The starting design was an antibody Fv modelled against a VOC domain-containing protein from Pseudomonadota.

Target sequence: MSILFGGIRQLGMVVHDCEEAMRQWGRLGVGPFFTMRFTVDDFIFRGKPSPAPDVTLCFAHSGPLQVELIQQHNDVPSVWREFLDSGREGTQHVAAWYADHPTFDAKKAELVSKGLPLIQEGGSRAADARFAYFDSGEPGGLMIEISEALVPAGAAARLHMEQEAEQWDGVQLVADRR

Starting Fv: VH: QVQLQQSGPELVRPGASVKMSCKASGYTITEHEMHWVKQRPGQALEWIGMINPFLGVITLNQKFRGKATLNVDKSSNTAYMQLSSLTSEDSAVYYCARRNNIIDYWGQGTTLTVSS VL: DIQMTQSPASLSASVGETVTITCRASENIGKVLTWYQQKQGKSPQLLVYNSNYLDEGVPSRFSGSGSGTQFSLKINSLQPEDFGGYFCQHGHFFLFTFGGGTKLEVK

Co-folded model of the target and the binder:
Amino acid sequence: MSILFGGIRQLGMVVHDCEEAMRQWGRLGVGPFFTMRFTVDDFIFRGKPSPAPDVTLCFAHSGPLQVELIQQHNDVPSVWREFLDSGREGTQHVAAWYADHPTFDAKKAELVSKGLPLIQEGGSRAADARFAYFDSGEPGGLMIEISEALVPAGAAARLHMEQEAEQWDGVQLVADRR
Amino acid sequence: QVQLQQSGPELVRPGASVKMSCKASGYTITEHEMHWVKQRPGQALEWIGMINPFLGVITLNQKFRGKATLNVDKSSNTAYMQLSSLTSEDSAVYYCARRNNIIDYWGQGTTLTVSS
Amino acid sequence: DIQMTQSPASLSASVGETVTITCRASENIGKVLTWYQQKQGKSPQLLVYNSNYLDEGVPSRFSGSGSGTQFSLKINSLQPEDFGGYFCQHGHFFLFTFGGGTKLEVK
Repeated sequence: MSILFGGIRQLGMVVHDCEEAMRQWGRLGVGPFFTMRFTVDDFIFRGKPSPAPDVTLCFAHSGPLQVELIQQHNDVPSVWREFLDSGREGTQHVAAWYADHPTFDAKKAELVSKGLPLIQEGGSRAADARFAYFDSGEPGGLMIEISEALVPAGAAARLHMEQEAEQWDGVQLVADRR
Repeated sequence: QVQLQQSGPELVRPGASVKMSCKASGYTITEHEMHWVKQRPGQALEWIGMINPFLGVITLNQKFRGKATLNVDKSSNTAYMQLSSLTSEDSAVYYCARRNNIIDYWGQGTTLTVSS
Repeated sequence: DIQMTQSPASLSASVGETVTITCRASENIGKVLTWYQQKQGKSPQLLVYNSNYLDEGVPSRFSGSGSGTQFSLKINSLQPEDFGGYFCQHGHFFLFTFGGGTKLEVK
């Protein structure tokens, strides 16, 4: 797995309680966290247009690697709901990030052509960013995500998060500024 | 129907504090971020900050740190903003606004007049 | 920080005319730009998001365009109800910035 989907930029975790998970990561020196409530646009689950998941996302950086914590609030089907319903909590996916729509489209098509099952996809129209989750075939169920996290607005936000992490004194778990 | 009903006009003296409210109806307040925005007469809108009411997490514009305090009362489905150490520069209309991926609904505004 | 510069600050036009309002970002923001209408004494109303996506119920005479640093809101064939204030907004994750606004007045 050297060059198929690029570098891993995110460790994605699905949790029952984002607040507790943030505290746990904070005790390990990972912070500050940035949070958002997000309703997925244009959600397709297992090949079908589907009701939108409603999630809380919490992000912190460990250098260039982002830790993402995901808590789903509604009962609609998703890979996140399935993970929790199976009795699991913790690492659910790793992600590679792309800076523009054509590159994301080409990579998605390449992964499909290589036989990776595309399980869910969606995005945020407000953020101009899409994502796609693939089954890796790994027996533990780790998924592969690709996302348009590095479109201009997203890249600026992630650079800011990295800078805050470099300067973090370990005190305030959740960032309260730009 | 989503509605944000803000508290009535306030007339206060310099140095005082004021607390204004934003009552949500048509949805549960913990489902979406609540933003606060200042608009002085004839001037642009200015973002004050937001609260994620599920987590109780507050993000403030640096300009308003120490000036604004944001809270939510989940049981009454109401968001609050307190402004402290008031000066004439704080005279403005203040809006609450819900964000569902984008800011989609606004309250009617609360007019604050700071007068000596 | 990202600055939004909106022009013109004031614009006079007649019913039936076509007008264009512009907004410039100090940095590349992709298509993460929203337009609001604010009639005098009223709260803002959403018109366009993601640069060119029209909100539900907004008349088709409104259109948005642009990406990167240059954005426009176009109003074709102005109607009496279109006069008022307009402003752009950018925000992603944690900070939200507004343009200076445009007052559209009847000539």

Residues are numbered sequentially along each chain, without a standard antibody scheme. The heavy chain lay against the target strand around T35 to T39 and the loop around D176. The light chain covered the target's helical R125 to A127 segment and set its CDR-L3 phenylalanines into a largely hydrophobic patch around F34, M36, A157 and M161.

All structures were computed, and each mutation's effect was judged from the predicted interface rather than measured.

Heavy-chain N100D with light-chain I29P/Y49F was predicted to impair binding severely. Positions 100 and 29 only grazed the target before and after. F49, lacking the tyrosine hydroxyl, no longer rested against target R125, and light-chain F93 lost target M161. Proline may also have strained CDR-L1, but these effects could not be separated.

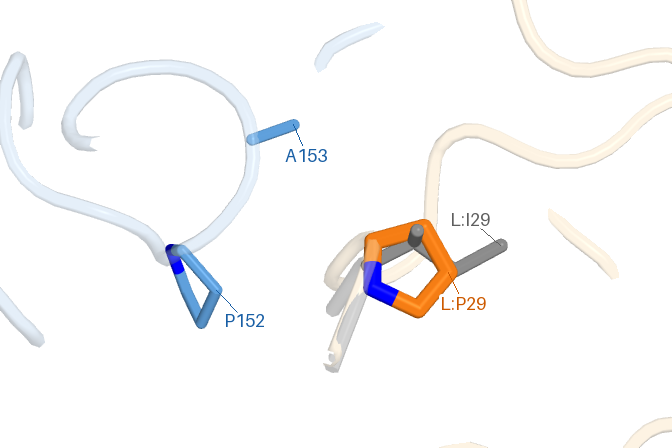
Light-chain I29P near target P152 and A153, with the old side chain gray, the new one orange and target residues blue. These views use one predicted model apiece and draw its polar contacts as dashes; the text follows the consensus of the predictions, so the two can differ.

With light-chain F93M, predicted affinity increased. Phenylalanine had contacted target M36, F59, A157 and M161, and methionine kept these apart from A157. Since no contact was added, a flexible hydrophobic chain may simply have fitted this patch better than a rigid ring. This variant became the reference.

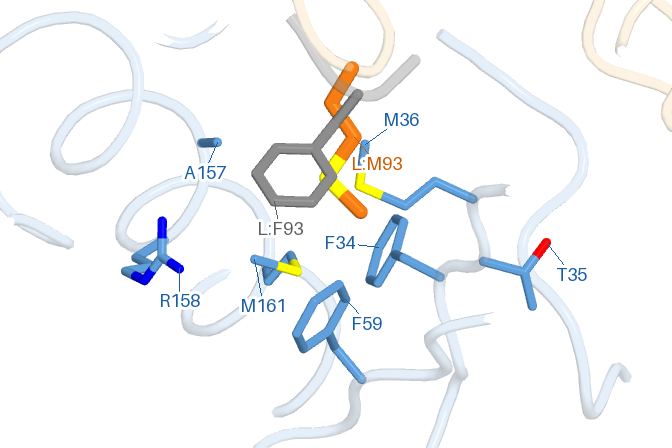
Light-chain F93M among target residues including M36, F59, A157 and M161.

Heavy-chain R99E/N100R with light-chain H92F was expected to enhance affinity. Position 99 lost a marginal contact with target M36, and position 100 still only brushed target T39. F92 kept the histidine's contacts with target A127 and A153 and added A157, a plausible benefit of placing a nonpolar ring among alanines. Heavy-chain L55 also reached target E19, while light-chain N50 lost its hydrogen bond to the target R125 backbone. No mutation could be credited alone, and all three joined M93 in the new reference.

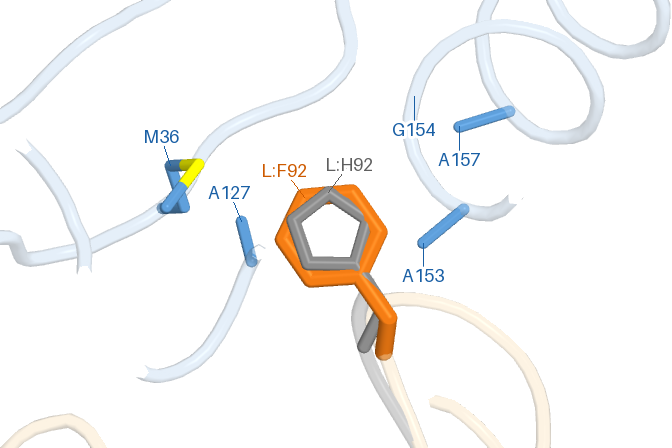
Light-chain H92F beside target A127, A153 and A157.

Computed binding went down with heavy-chain I58T and light-chain F92L/M93L. In the reference, I58 made a backbone hydrogen bond with target R177 and leaned on R178, whereas threonine held no steady contact. L92 fell short of target A157. L93 kept target M36 and added a backbone hydrogen bond to R177, which apparently did not compensate.

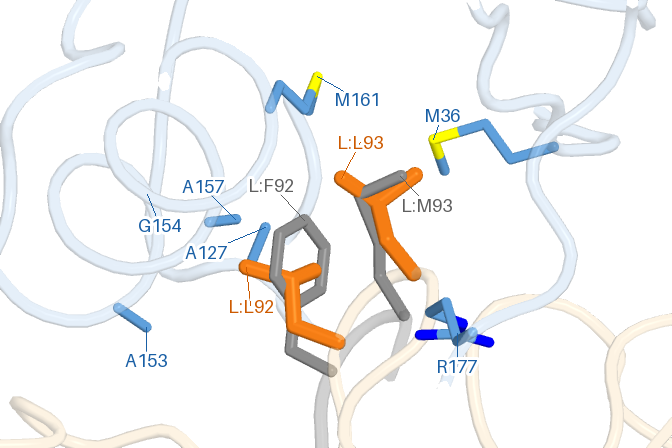
Light-chain F92L/M93L near target M36, A127, A153, A157 and R177.

Heavy-chain F54A/N101V with light-chain Y49K was computed to be strongly unfavorable. Alanine gave up most of the ring's contact with target H73. Valine, unable to replace the asparagine's hydrogen bond to the target T39 backbone, lay against A126 instead. K49 lost the tyrosine's hydrogen bond and packing with target R125, perhaps through charge repulsion. The whole Fv shifted, and new hydrogen bonds from heavy-chain N52 did not rescue it.

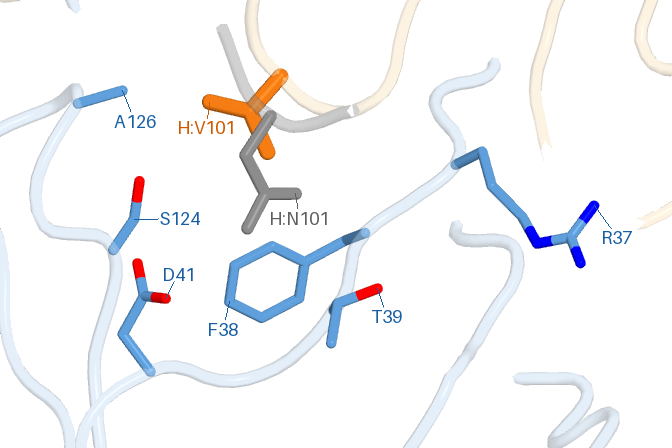
Heavy-chain N101V near target T39, D41 and A126.

Heavy-chain L55H left predicted affinity about the same. Histidine retained the leucine's contact with target T35 but not E19. Heavy-chain N52 gained a hydrogen bond to target T35 as heavy-chain T30 lost one to target R37, possibly an even trade. The reference kept leucine.

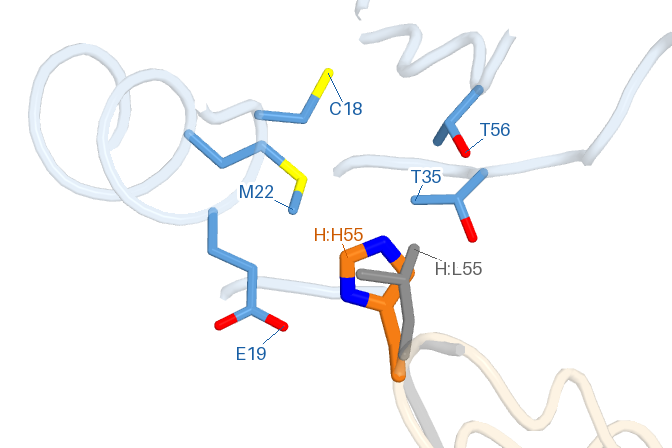
Heavy-chain L55H beside target E19 and T35.

Light-chain Y53M was likewise computed to be neutral. Tyrosine had rested against target R125, which methionine scarcely reached, so this ring appeared dispensable. The mutation was not carried forward.

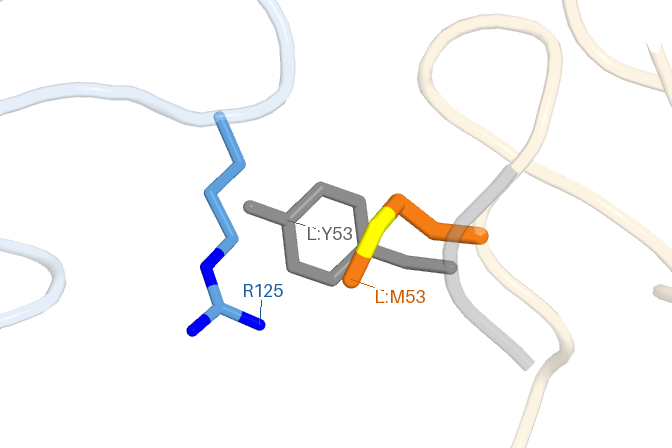
Light-chain Y53M next to target R125.

With heavy-chain N101Y, predicted affinity fell sharply. Asparagine had nestled against target T39 and hydrogen-bonded to its backbone, while tyrosine only skimmed target D41, R125 and A126. Light-chain N50 and Y53 also came away from target R125. As a lone mutation, this suggested that the site needs a compact polar group, and that a bulky ring there disturbs neighboring contacts.

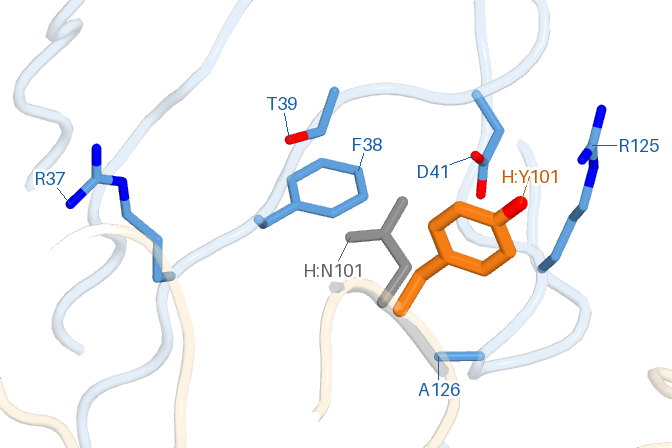
Heavy-chain N101Y near target T39, D41, R125 and A126.

Heavy-chain R100H with light-chain Y53K/F92I made little difference to computed binding. H100 gained a hydrogen bond to target T39, K53 left target R125, and I92 held target A127 and A153 without A157. Either these changes offset one another or each mattered little, and the reference stood.

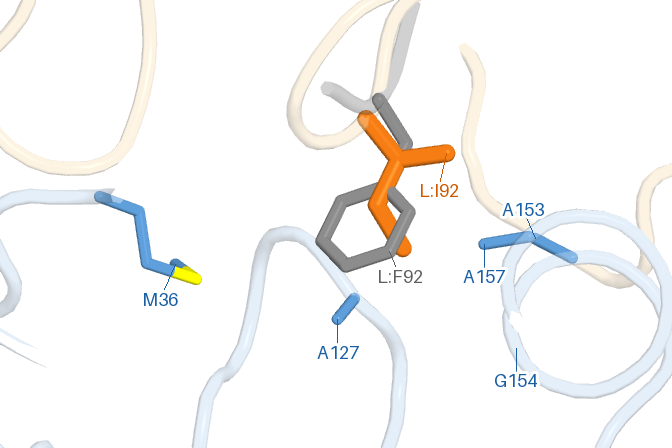
Light-chain F92I beside target A127, A153 and A157.

Predicted affinity also held steady with heavy-chain R100S, which was not retained. Arginine had only grazed target T39, and serine made no lasting contact. This made R100 an unlikely source of the earlier gain from the triple mutation.

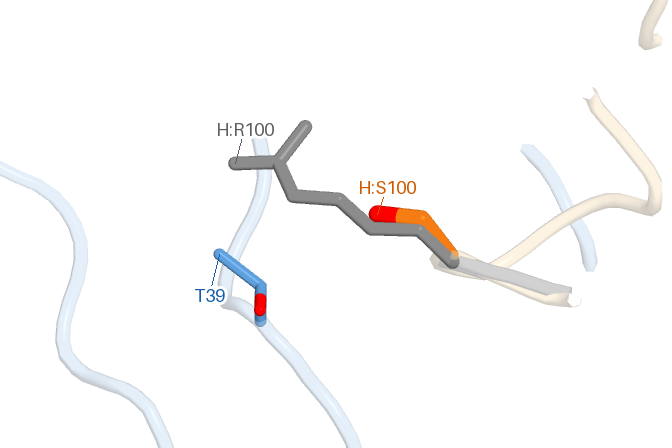
Heavy-chain R100S near target T39.

Light-chain M93H was expected to reduce affinity. Histidine kept the methionine's contact with target M36 and added a hydrogen bond to the R37 backbone, while heavy-chain R65 gained a salt bridge with target D176. Small losses elsewhere did not clearly explain the outcome. One possibility is that burying a polar ring in this hydrophobic patch cost more than the new bonds returned.

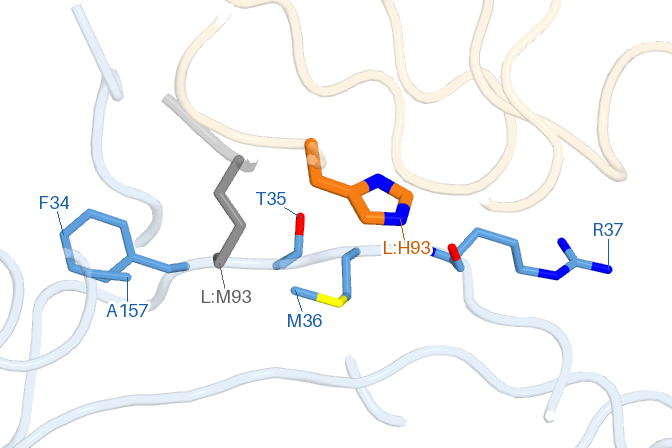
Light-chain M93H beside target M36 and R37.

Computed binding dropped steeply with light-chain N28M/N50Y/M93I. M28 still contacted target P152, Y50 extended from target R125 to A126, and I93 kept target M36 while adding a backbone hydrogen bond to R177. However, light-chain Y49 lost its hydrogen bond to target R125. Crowding by the new tyrosine or a poor fit of branched isoleucine could have contributed, though the contacts hardly accounted for so large a fall.

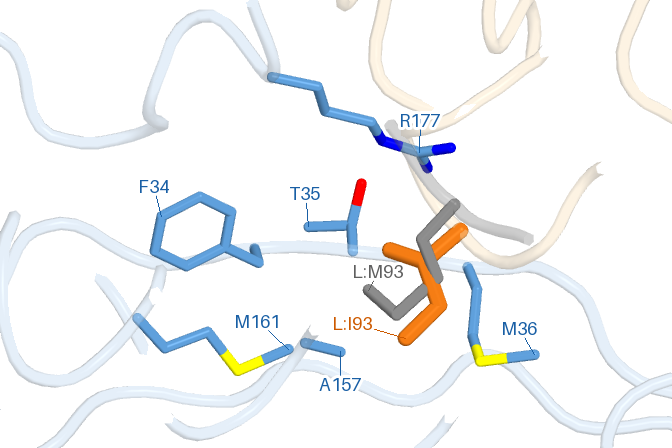
Light-chain M93I near target M36, M161 and R177.

Heavy-chain E33K/N101D with light-chain Y53G was predicted to impair binding. E33 had hydrogen-bonded to the target R37 backbone, and lysine bonded to the T35 backbone instead. D101 lost target T39 and put a negative charge near target D41, a likely repulsion despite its resemblance to asparagine in size. G53 lost target R125, and the CDR-H2 contacts rearranged.

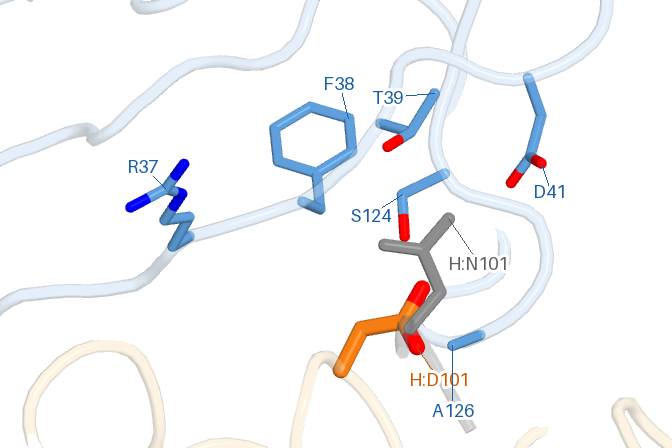
Heavy-chain N101D near target T39 and D41.

Light-chain Y49W/F92V/M93V was computed to be unfavorable. Tryptophan stayed against target R125 but lacked the tyrosine's hydrogen bond. V92 retained only target A127, and V93 hardly reached target M36. The valines were probably too short to fill the surface that phenylalanine and methionine had covered.

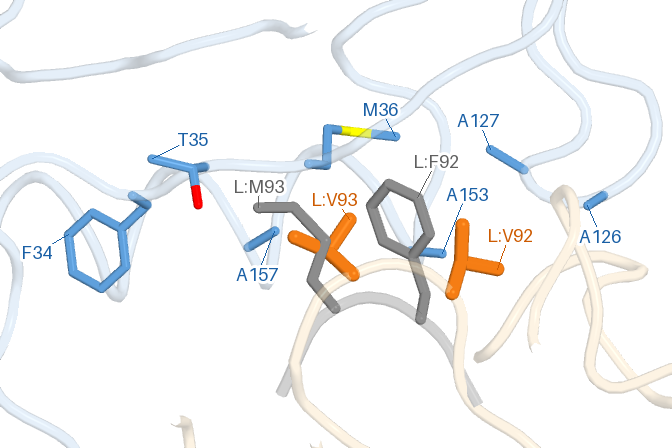
Light-chain F92V/M93V near target M36, A127, A153 and A157.

With light-chain K31I/F92Y/F94W, predicted affinity decreased. I31 remained against target D128 but lost the backbone hydrogen bond seen with lysine, along with a positive charge suited to that acidic neighbor. Y92 preserved the phenylalanine's contacts, and W94 added target M161 to F34, A157 and H160. Meanwhile light-chain Y49 and Y53 stopped packing against target R125, so the larger rings may have nudged the light chain out of place.

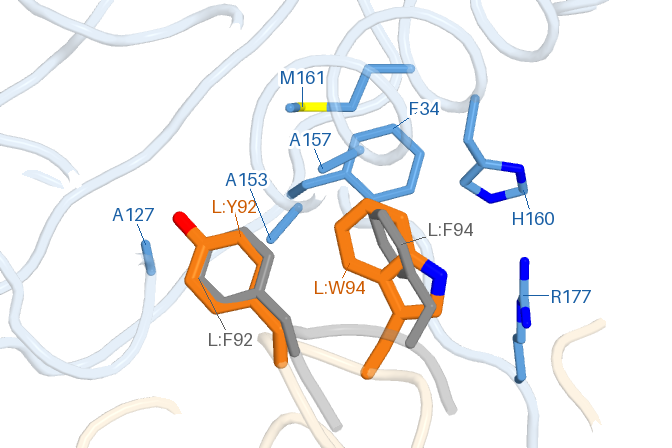
Light-chain F92Y/F94W among target F34, A127, A153, A157, H160 and M161.

The best design overall carried heavy-chain R99E/N100R and light-chain H92F/F93M. It was predicted to bind better than the starting Fv, with a confidently modelled interface.

Final Fv: VH: QVQLQQSGPELVRPGASVKMSCKASGYTITEHEMHWVKQRPGQALEWIGMINPFLGVITLNQKFRGKATLNVDKSSNTAYMQLSSLTSEDSAVYYCARERNIIDYWGQGTTLTVSS VL: DIQMTQSPASLSASVGETVTITCRASENIGKVLTWYQQKQGKSPQLLVYNSNYLDEGVPSRFSGSGSGTQFSLKINSLQPEDFGGYFCQHGFMFLFTFGGGTKLEVK

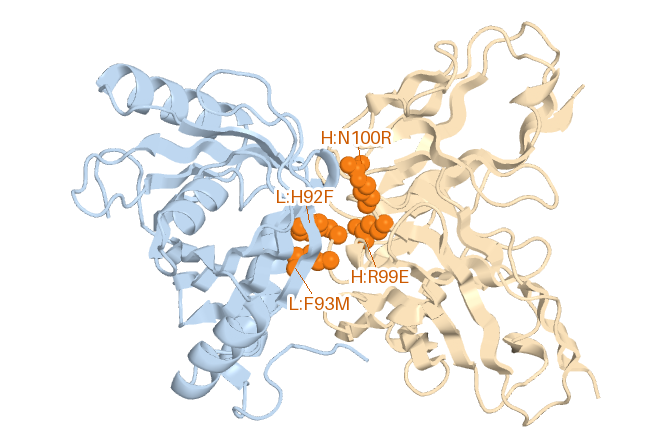
The final complex, with the target pale blue, the Fv pale orange and side chains that differ from the start shown as orange spheres.

The predictions favor a binder that meets this target's hydrophobic surface with well-fitted nonpolar side chains and its exposed strand with a compact polar one. The clearest preferences are for methionine at light-chain 93, against target M36, and asparagine at heavy-chain 101, hydrogen-bonded to the target T39 backbone. Every replacement of either belonged to a variant with lower predicted affinity, although only M93H and N101Y were tested alone.

With less certainty, the predictions favor a sizeable hydrophobic residue at light-chain 92 over target A127 and A153, either phenylalanine or possibly isoleucine. They also support keeping light-chain Y49 against target R125, light-chain K31 beside target D128 and light-chain F94 by target F34 and H160, along with heavy-chain E33, F54 and I58 at target R37, H73 and R177 to R178, respectively. All of these were changed only in combinations. Heavy-chain 55 and 100 and light-chain 53 appear more tolerant.

The changes to avoid are bulk or negative charge at heavy-chain 101, a polar ring at light-chain 93, and probably short or branched residues there too. An extra hydrogen bond was no guarantee of better predicted binding, as several variants gained one and still fell behind.